# Editing a nanobody against ribosomal protein bS6

The target is small ribosomal subunit protein bS6 from Actinomycetota: MRRYEMMIIVTDTLEEEAAVAAFDRAKDILAQQGGTLLDEAWWGRRKLAYEINKRDFGYYGVLDFEGTSEAVAELERLLKISDDIVRFKTVRPEIRVRASA

The starting nanobody, numbered sequentially like the target: QVQLQESGGGLVQPGGSLRLSCAASGFTFGNYAMSWVRQAPGEGREWVSRIGKDGSYIYYADSVKGRFTIARDNVKNTLYLLMDSLKSDDTAVYYCARLGIDFETEELFYYWGQGTQVTVSS

Computed backbone of the complex, before any changes:
């Protein structure tokens, strides 16, 4: 079991309620794979870093969880094939620290 | 802009106690999980503890379990770390941290403050 943080971008072709539901399905997959959700953050609709499929916006959410590498791999596989997920990125908690403003 | 300011560090004898505080401003504190991270001289960063936005989902590193307690006050926008039974291995600069994202690069990072020094020695 290791700690992970995963950023997920949901397509803005959905209304926010439906985008939250897509994000919730990722949480369900995590639970089915034996992962433990520690926290989540929903940043809502935001401008994308770059245009994807002629869209400028997406819904950003983050999951903070513990799981096996196998659970993470299966979650990632299912996210890759989902029509509602534009992009995701998995990181470990020892990530870059921004110099304080 | 996000600002975090740690305080409460100091010199303490082994077995002693300290209470660290982190004053937060520039964001809605109650909407974010918060962490304590420490860095000993010449070592990498260690995540010590994390608390969810409503006080749930508490995590402690194995090295501090049973000795440290994380707490938050969402009315005062303050994060706390209560440290008991301190050991020389706890000597470090302690930072409070909040997760951030650079929406242009989609890079995750942590905001942290200037830190507060904790020194445990006889």
């Amino acid at each position: 079991m290791r700690r992970y943080e995963m950023m997920i971008i949901v397509t803005d072709t959905l209304e926010e309620e439906a985008a939250v539901a897509a994000f919730d399905r990722a949480k369900d997959i995590l639970a089915q794979q034996g992962g433990t959700l520690l926290d989540e953050a929903w940043w809502g609709r935001r401008k994308l870093a770059y245009e994807i499929n002629k869209r400028d916006f997406g819904y950003y959410g983050v999951l903070d969880f513990e799981g096996t590498s196998e659970a993470v791999a299966e979650l990632e596989r299912l996210l890759k094939i989902s029509d509602d997920i534009v992009r995701f990125k998995t990181v470990r908690p020892e990530i870059r620290v921004r110099a304080s403003a | 802009q996000v600002q975090l300011q740690e305080s409460g560090g100091g010199l303490v004898q082994p077995g002693g106690s300290l209470r660290l505080s982190c004053a937060a401003s520039g964001f809605t504190f109650g909407n974010y999980a918060m962490s304590w991270v420490r860095q000993a001289p010449g070592e990498g960063r260690e995540w010590v503890s994390r608390i969810g936005k409503d006080g749930s989902y508490i995590y402690y590193a194995d090295s501090v379990k049973g000795r440290f307690t994380i707490a938050r006050d969402n009315v005062k926008n303050t994060l706390y770390l209560l440290m008991d039974s301190l050991k020389s291995d706890d000597t470090a600069v302690y930072y409070c941290a909040r997760l951030g994202i650079d929406f242009e690069t989609e890079e995750l990072f942590y905001y942290w403050g200037q830190g507060t020094q904790v020194t445990v020695s006889s």

All structures and binding outcomes here are computed, not measured.

## Step 1

With glycine in place of Ala33 and leucine in place of Ile101, does the nanobody bind more or less avidly?

Far more avidly, the prediction says, and this becomes the parent sequence. The starting design has no reliably placed complex. Now Gly33 in CDR1 forms a backbone hydrogen bond with target Glu40, and Leu101 in CDR3 rests against the target's hydrophobic Met7 and Trp43. Neither edit can be credited separately.

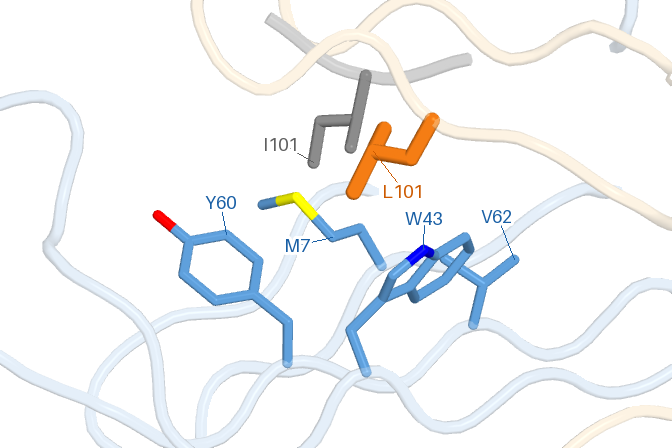
Leucine (orange) in place of Ile101 (gray), with target Met7, Trp43, Tyr60 and Val62 (blue). Only one of the repeated predictions is pictured each time, with dashes for its possible hydrogen bonds; the text goes by what most predictions agree on, which may be fewer bonds.

## Step 2

Is it true that lysine in place of Ser35 weakens binding?

Yes, predicted binding falls, so the edit is dropped. Serine only grazes target Asp39, while lysine forms a salt bridge with it. However, binder Val2 and Asn31 lose backbone hydrogen bonds to target Ala101 and Trp42, which may outweigh the gain.

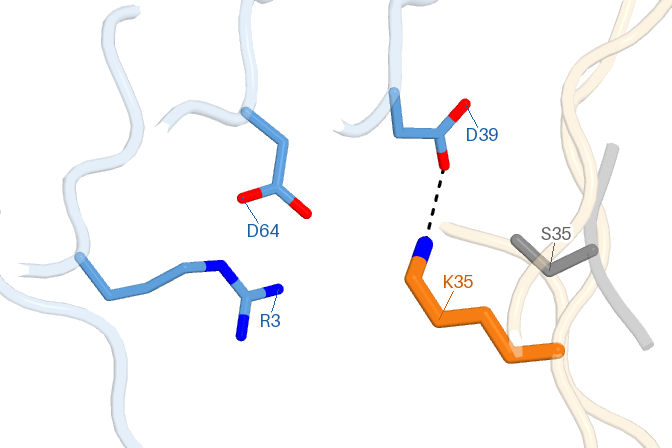
Lysine in place of Ser35, with target Arg3, Asp39 and Asp64.

## Step 3

How does phenylalanine in place of Glu106 affect recognition of the target?

Predicted recognition suffers, and glutamate stays. Both side chains touch target Met7 from CDR3, but only glutamate pairs with target Arg87 and Lys89. This basic patch probably favors a negative charge.

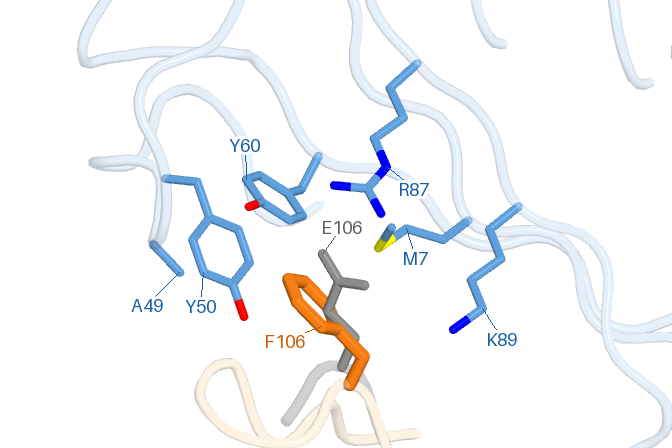
Phenylalanine in place of Glu106, with target Met7, Arg87 and Lys89.

## Step 4

With leucine in place of Phe103, is binding more or less avid?

Less avid, as modelled, so the parent sequence stands. The CDR3 ring lies against target Trp43, Arg46 and Tyr60. The smaller leucine misses Trp43, suggesting that it cannot span this largely aromatic surface.

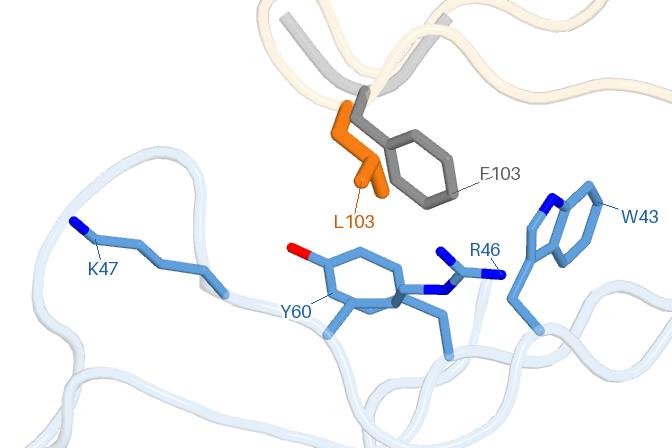
Leucine in place of Phe103, with target Trp43, Arg46 and Tyr60.

## Step 5

Does the variant with phenylalanine in place of Tyr32 bind more poorly than the parent sequence?

No, it is predicted to bind more strongly, and the edit is kept. Either ring sits against target Ala41 and Trp43, and removing the hydroxyl costs a hydrogen bond to Trp43. The site may prefer a less polar ring, though the contacts alone do not explain the gain.

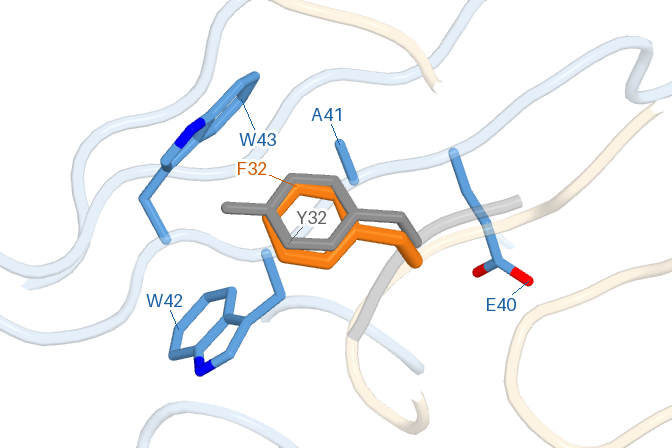
Phenylalanine in place of Tyr32, with target Ala41 and Trp43.

## Step 6

What does arginine in place of Lys53 do to recognition?

Computed recognition improves, and arginine joins the parent sequence. Lysine at this CDR2 position forms a salt bridge with target Asp24. Arginine keeps it and adds another with target Glu40, while remaining near the target's like-charged Lys27. Its broader charged group plausibly serves both acids at once.

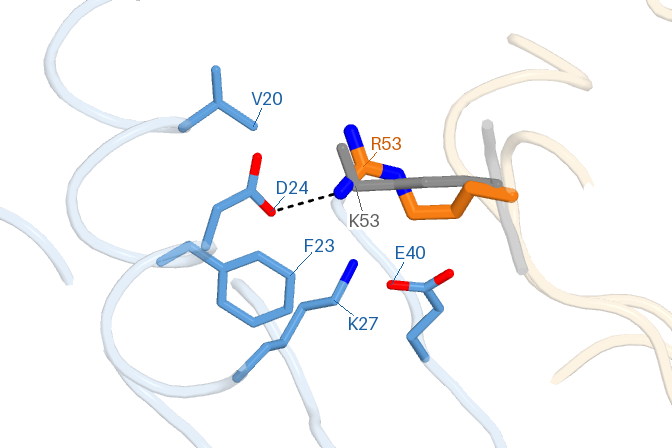
Arginine in place of Lys53, with target Asp24, Lys27 and Glu40.

## Step 7

With histidine in place of Phe32 and phenylalanine in place of Glu106, does avidity rise or fall?

Predicted avidity falls sharply, and both edits are discarded. Histidine still meets target Ala41 and Trp43, but the salt bridges to target Arg87 and Lys89 vanish, and binder Leu101 leaves target Met7 and Tyr60. The drop exceeds that in step 3, so histidine may add to the harm.

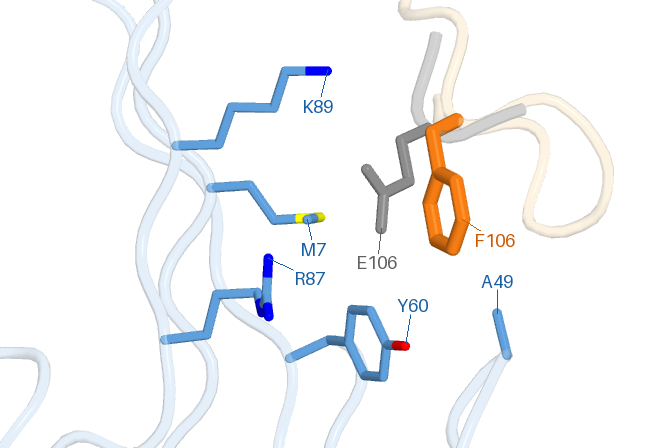
Phenylalanine in place of Glu106, with target Met7, Tyr60, Arg87 and Lys89.

## Step 8

Is binding poorer with tryptophan in place of Phe32?

Yes, far poorer in the prediction, so phenylalanine remains. Tryptophan still touches target Ala41 and Trp43, but its neighbors Asn31 and Gly33 lose their backbone hydrogen bonds to target Trp42 and Glu40. The larger ring probably pries CDR1 off that strand.

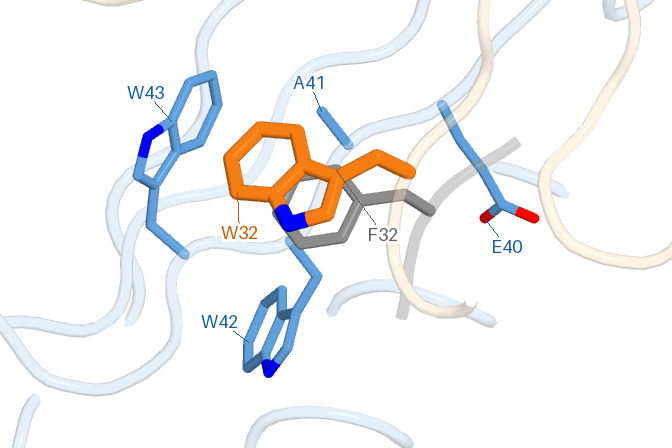
Tryptophan in place of Phe32, with target Glu40, Ala41, Trp42 and Trp43.

## Step 9

How does recognition respond to valine in place of Phe109?

It is expected to suffer, and the edit is set aside. This CDR3 ring lies against target Arg96 and Arg98, whose flat charged groups suit an aromatic partner. Valine, apparently too short, makes no lasting contact.

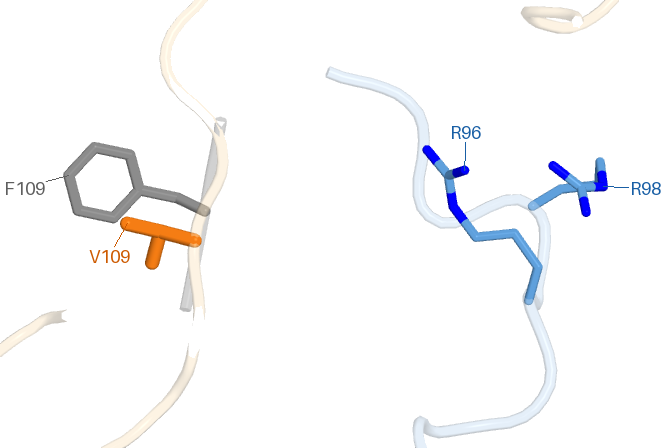
Valine in place of Phe109, with target Arg96 and Arg98.

## Step 10

With tryptophan in place of Thr105, does the nanobody bind more or less avidly?

Apparently neither: predicted binding looks unchanged, and threonine stays. Both residues merely brush target Lys89, so the added bulk seems to find little to engage.

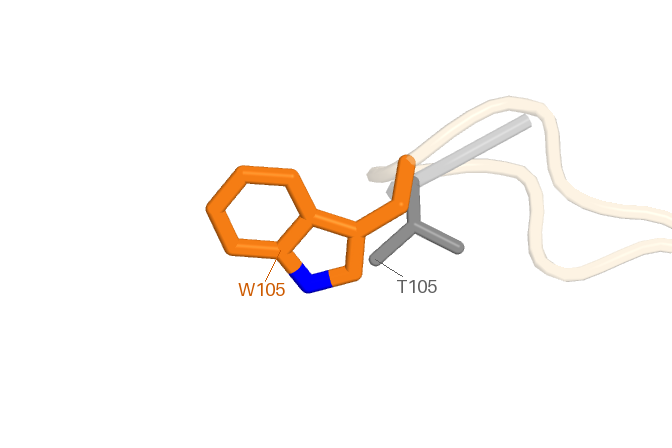
Tryptophan in place of Thr105, with no target residue near enough to draw.

## Step 11

Is it true that asparagine in place of Arg53 weakens binding?

Yes, according to the model, so arginine is retained. Asparagine preserves the packing and backbone hydrogen bond with target Glu40. Being short and neutral, it gives up the salt bridges to target Asp24 and Glu40, the likely cause.

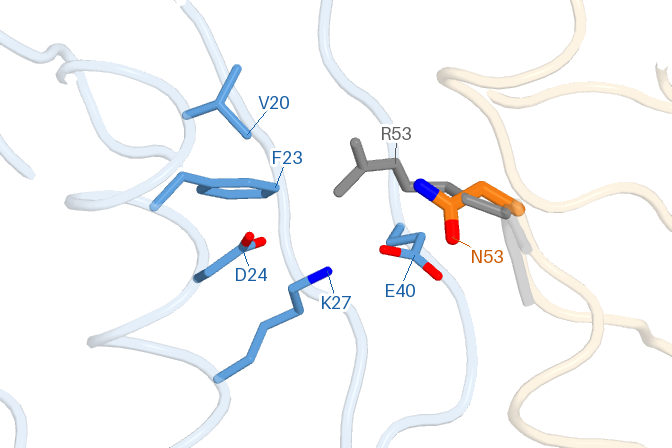
Asparagine in place of Arg53, with target Asp24, Lys27 and Glu40.

## Step 12

What is the effect on recognition of aspartate in place of Glu107?

Predicted recognition is essentially the same, and the parent sequence stands. The shorter acid loses the salt bridge to target Arg96, which suggests that this pairing contributes little.

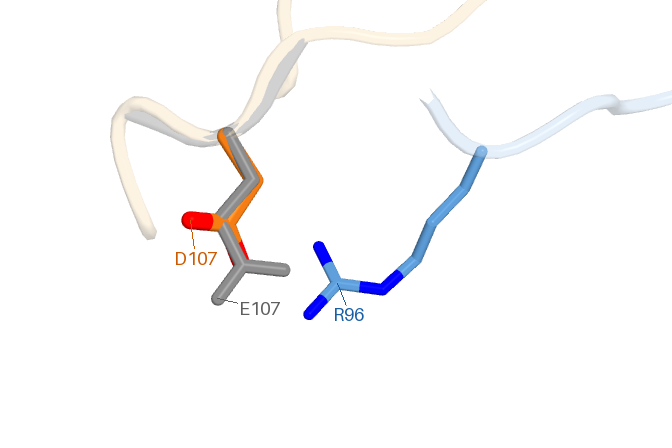
Aspartate in place of Glu107, with target Arg96.

## Step 13

Does tyrosine in place of Phe103 make binding more or less avid?

Less avid, by prediction, so the edit is dropped. Tyrosine retains target Tyr60 but loses Trp43 and Arg46, and binder Leu101 loses target Met7. The added hydroxyl may force the ring to sit differently, so aromaticity alone seems insufficient.

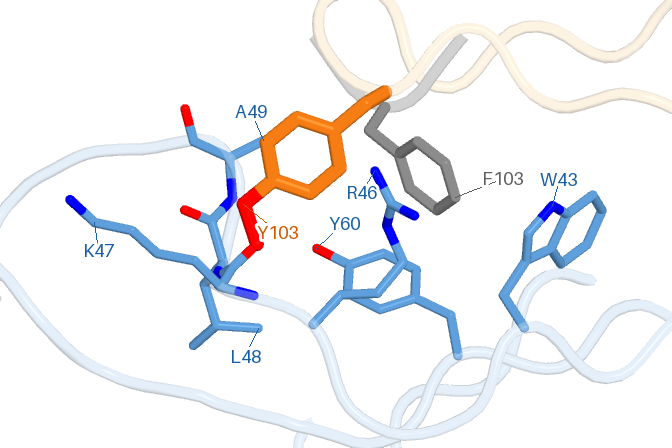
Tyrosine in place of Phe103, with target Trp43, Arg46 and Tyr60.

## Step 14

Is binding poorer with leucine in place of Phe103 and arginine in place of Glu106?

Yes, modelled binding is far poorer, and neither edit is kept. Leucine touches only target Tyr60. Arginine hydrogen-bonds to that tyrosine but forfeits the salt bridges to target Arg87 and Lys89, bringing positive charge to a basic patch. Both edits probably contribute.

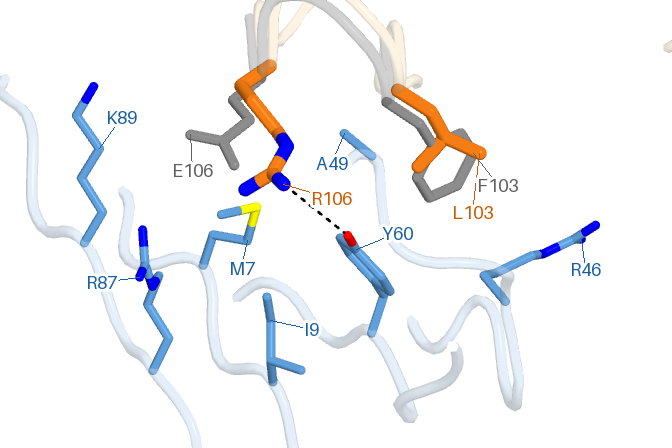
Leucine in place of Phe103 and arginine in place of Glu106, with target Arg46, Tyr60, Arg87 and Lys89.

## Step 15

How do alanine in place of Arg53 and glycine in place of Glu106 affect recognition?

Computed recognition suffers, leaving the parent sequence as it is. Alanine still touches target Glu40 but cannot form salt bridges with it or Asp24. Glycine lets go of target Met7, Arg87 and Lys89. Lost charge pairing is a plausible cause, though each edit's share is unknown.

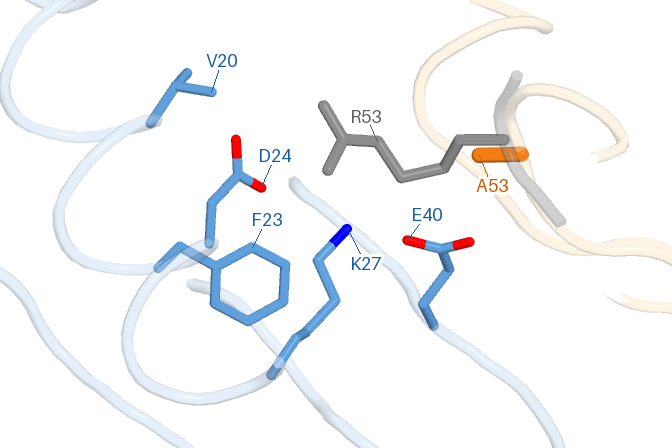
Alanine in place of Arg53, with target Asp24, Lys27 and Glu40.

## Step 16

With arginine in place of Leu108, does avidity rise or fall?

Neither, the prediction suggests, and leucine stays. Leucine lies against target Glu5 and Val62, whereas arginine leaves Val62 and forms a salt bridge with Glu5. Gain and loss may roughly cancel.

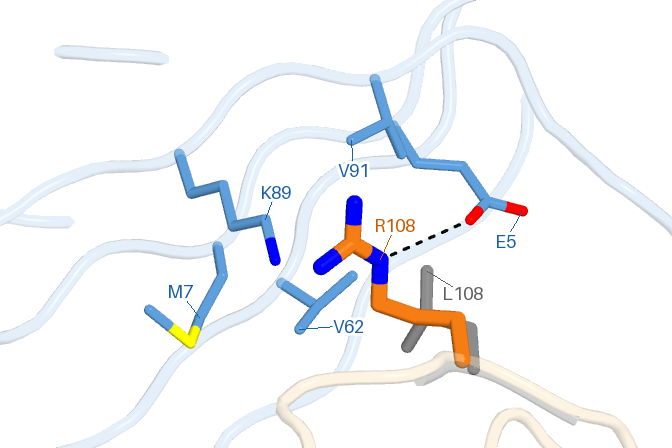
Arginine in place of Leu108, with target Glu5 and Val62.

## Step 17

Is it true that asparagine in place of Phe32, together with alanine in place of Gly33, weakens binding?

Yes, predicted binding is much weaker, and both are discarded. Asparagine reaches target Ala41 but not Trp43. Alanine keeps the backbone hydrogen bond to target Glu40 and adds contact with Asp39 and Glu40. The missing ring, crowding by the methyl group, or both could be responsible.

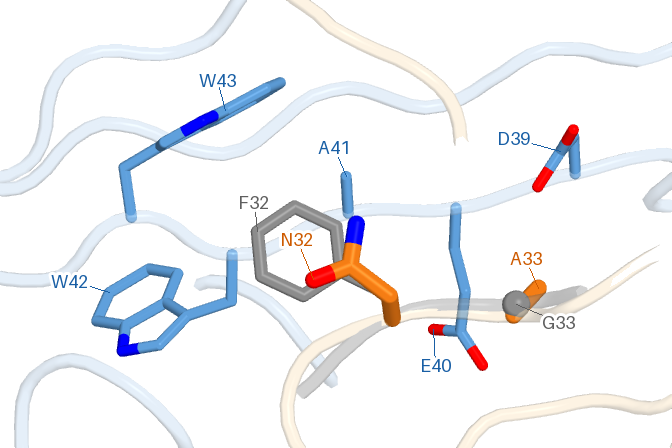
Asparagine in place of Phe32 and alanine in place of Gly33, with target Asp39 through Trp43.

## Step 18

What happens to recognition with tryptophan in place of Leu99?

It suffers greatly in the model, so leucine remains. Leucine fits against target Asp39, Ala41 and Val62. Tryptophan touches more, including the target's acidic Glu5, Glu40 and Asp64, but binder Glu106 loses its salt bridge to target Lys89, and binder Tyr57 leaves target Leu38. The extra contacts may reflect crowding.

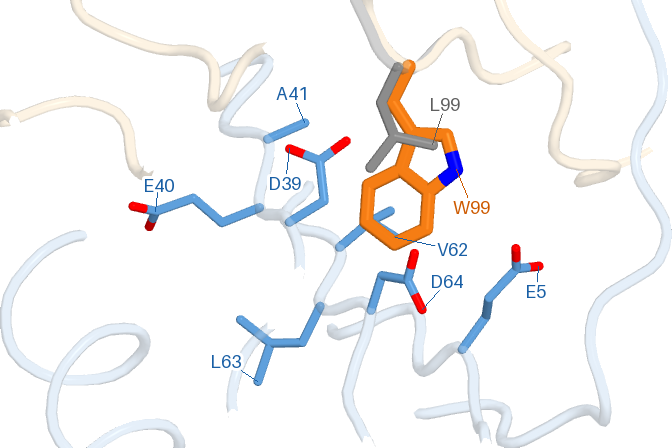
Tryptophan in place of Leu99, with target Glu5, Asp39, Ala41, Val62 and Asp64.

## Step 19

With leucine in place of Tyr110, is binding more or less avid?

Predicted binding looks unchanged, and tyrosine stays. Tyrosine hydrogen-bonds to target Asp39, touches target Ile95 and pairs its backbone with target Arg96 and Arg98. Leucine holds none of these steadily, so the contacts do not explain the tolerance.

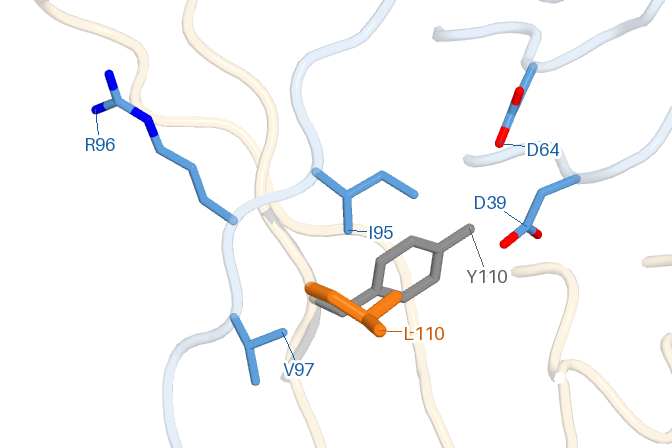
Leucine in place of Tyr110, with target Asp39, Ile95 and Arg96.

## What the target wants

The best design carries Phe32, Gly33, Arg53 and Leu101 from steps 1, 5 and 6: QVQLQESGGGLVQPGGSLRLSCAASGFTFGNFGMSWVRQAPGEGREWVSRIGRDGSYIYYADSVKGRFTIARDNVKNTLYLLMDSLKSDDTAVYYCARLGLDFETEELFYYWGQGTQVTVSS

It is predicted to bind far better than the starting design, with moderate confidence in the modelled interface.

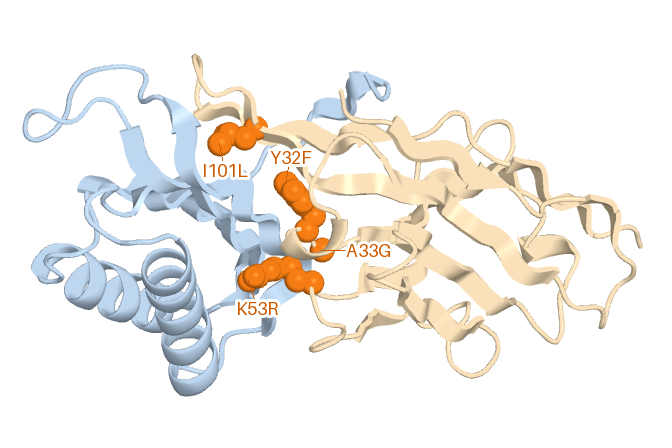
The final complex, with the target pale blue, the binder pale orange and side chains that differ from the start as orange spheres.

The predictions favor a binder whose CDR1 backbone pairs with the target strand from Glu40 to Trp42, with phenylalanine at binder position 32. Binder Gly33 and Leu101 are favored as a pair. In CDR3, Leu99, Leu101 and Phe103 cover target Met7, Ala41, Trp43, Tyr60 and Val62, while binder Phe109 offers a ring to target Arg96 and Arg98. The favored charges are binder Arg53 against target Asp24 and Glu40, and binder Glu106 against target Arg87 and Lys89.

Binder positions 105, 107, 108 and 110 each tolerate the edit tried. The predictions argue against tryptophan at 32 or 99, lysine at 35, leucine or tyrosine at 103, valine at 109, and removing the charge at 53 or 106.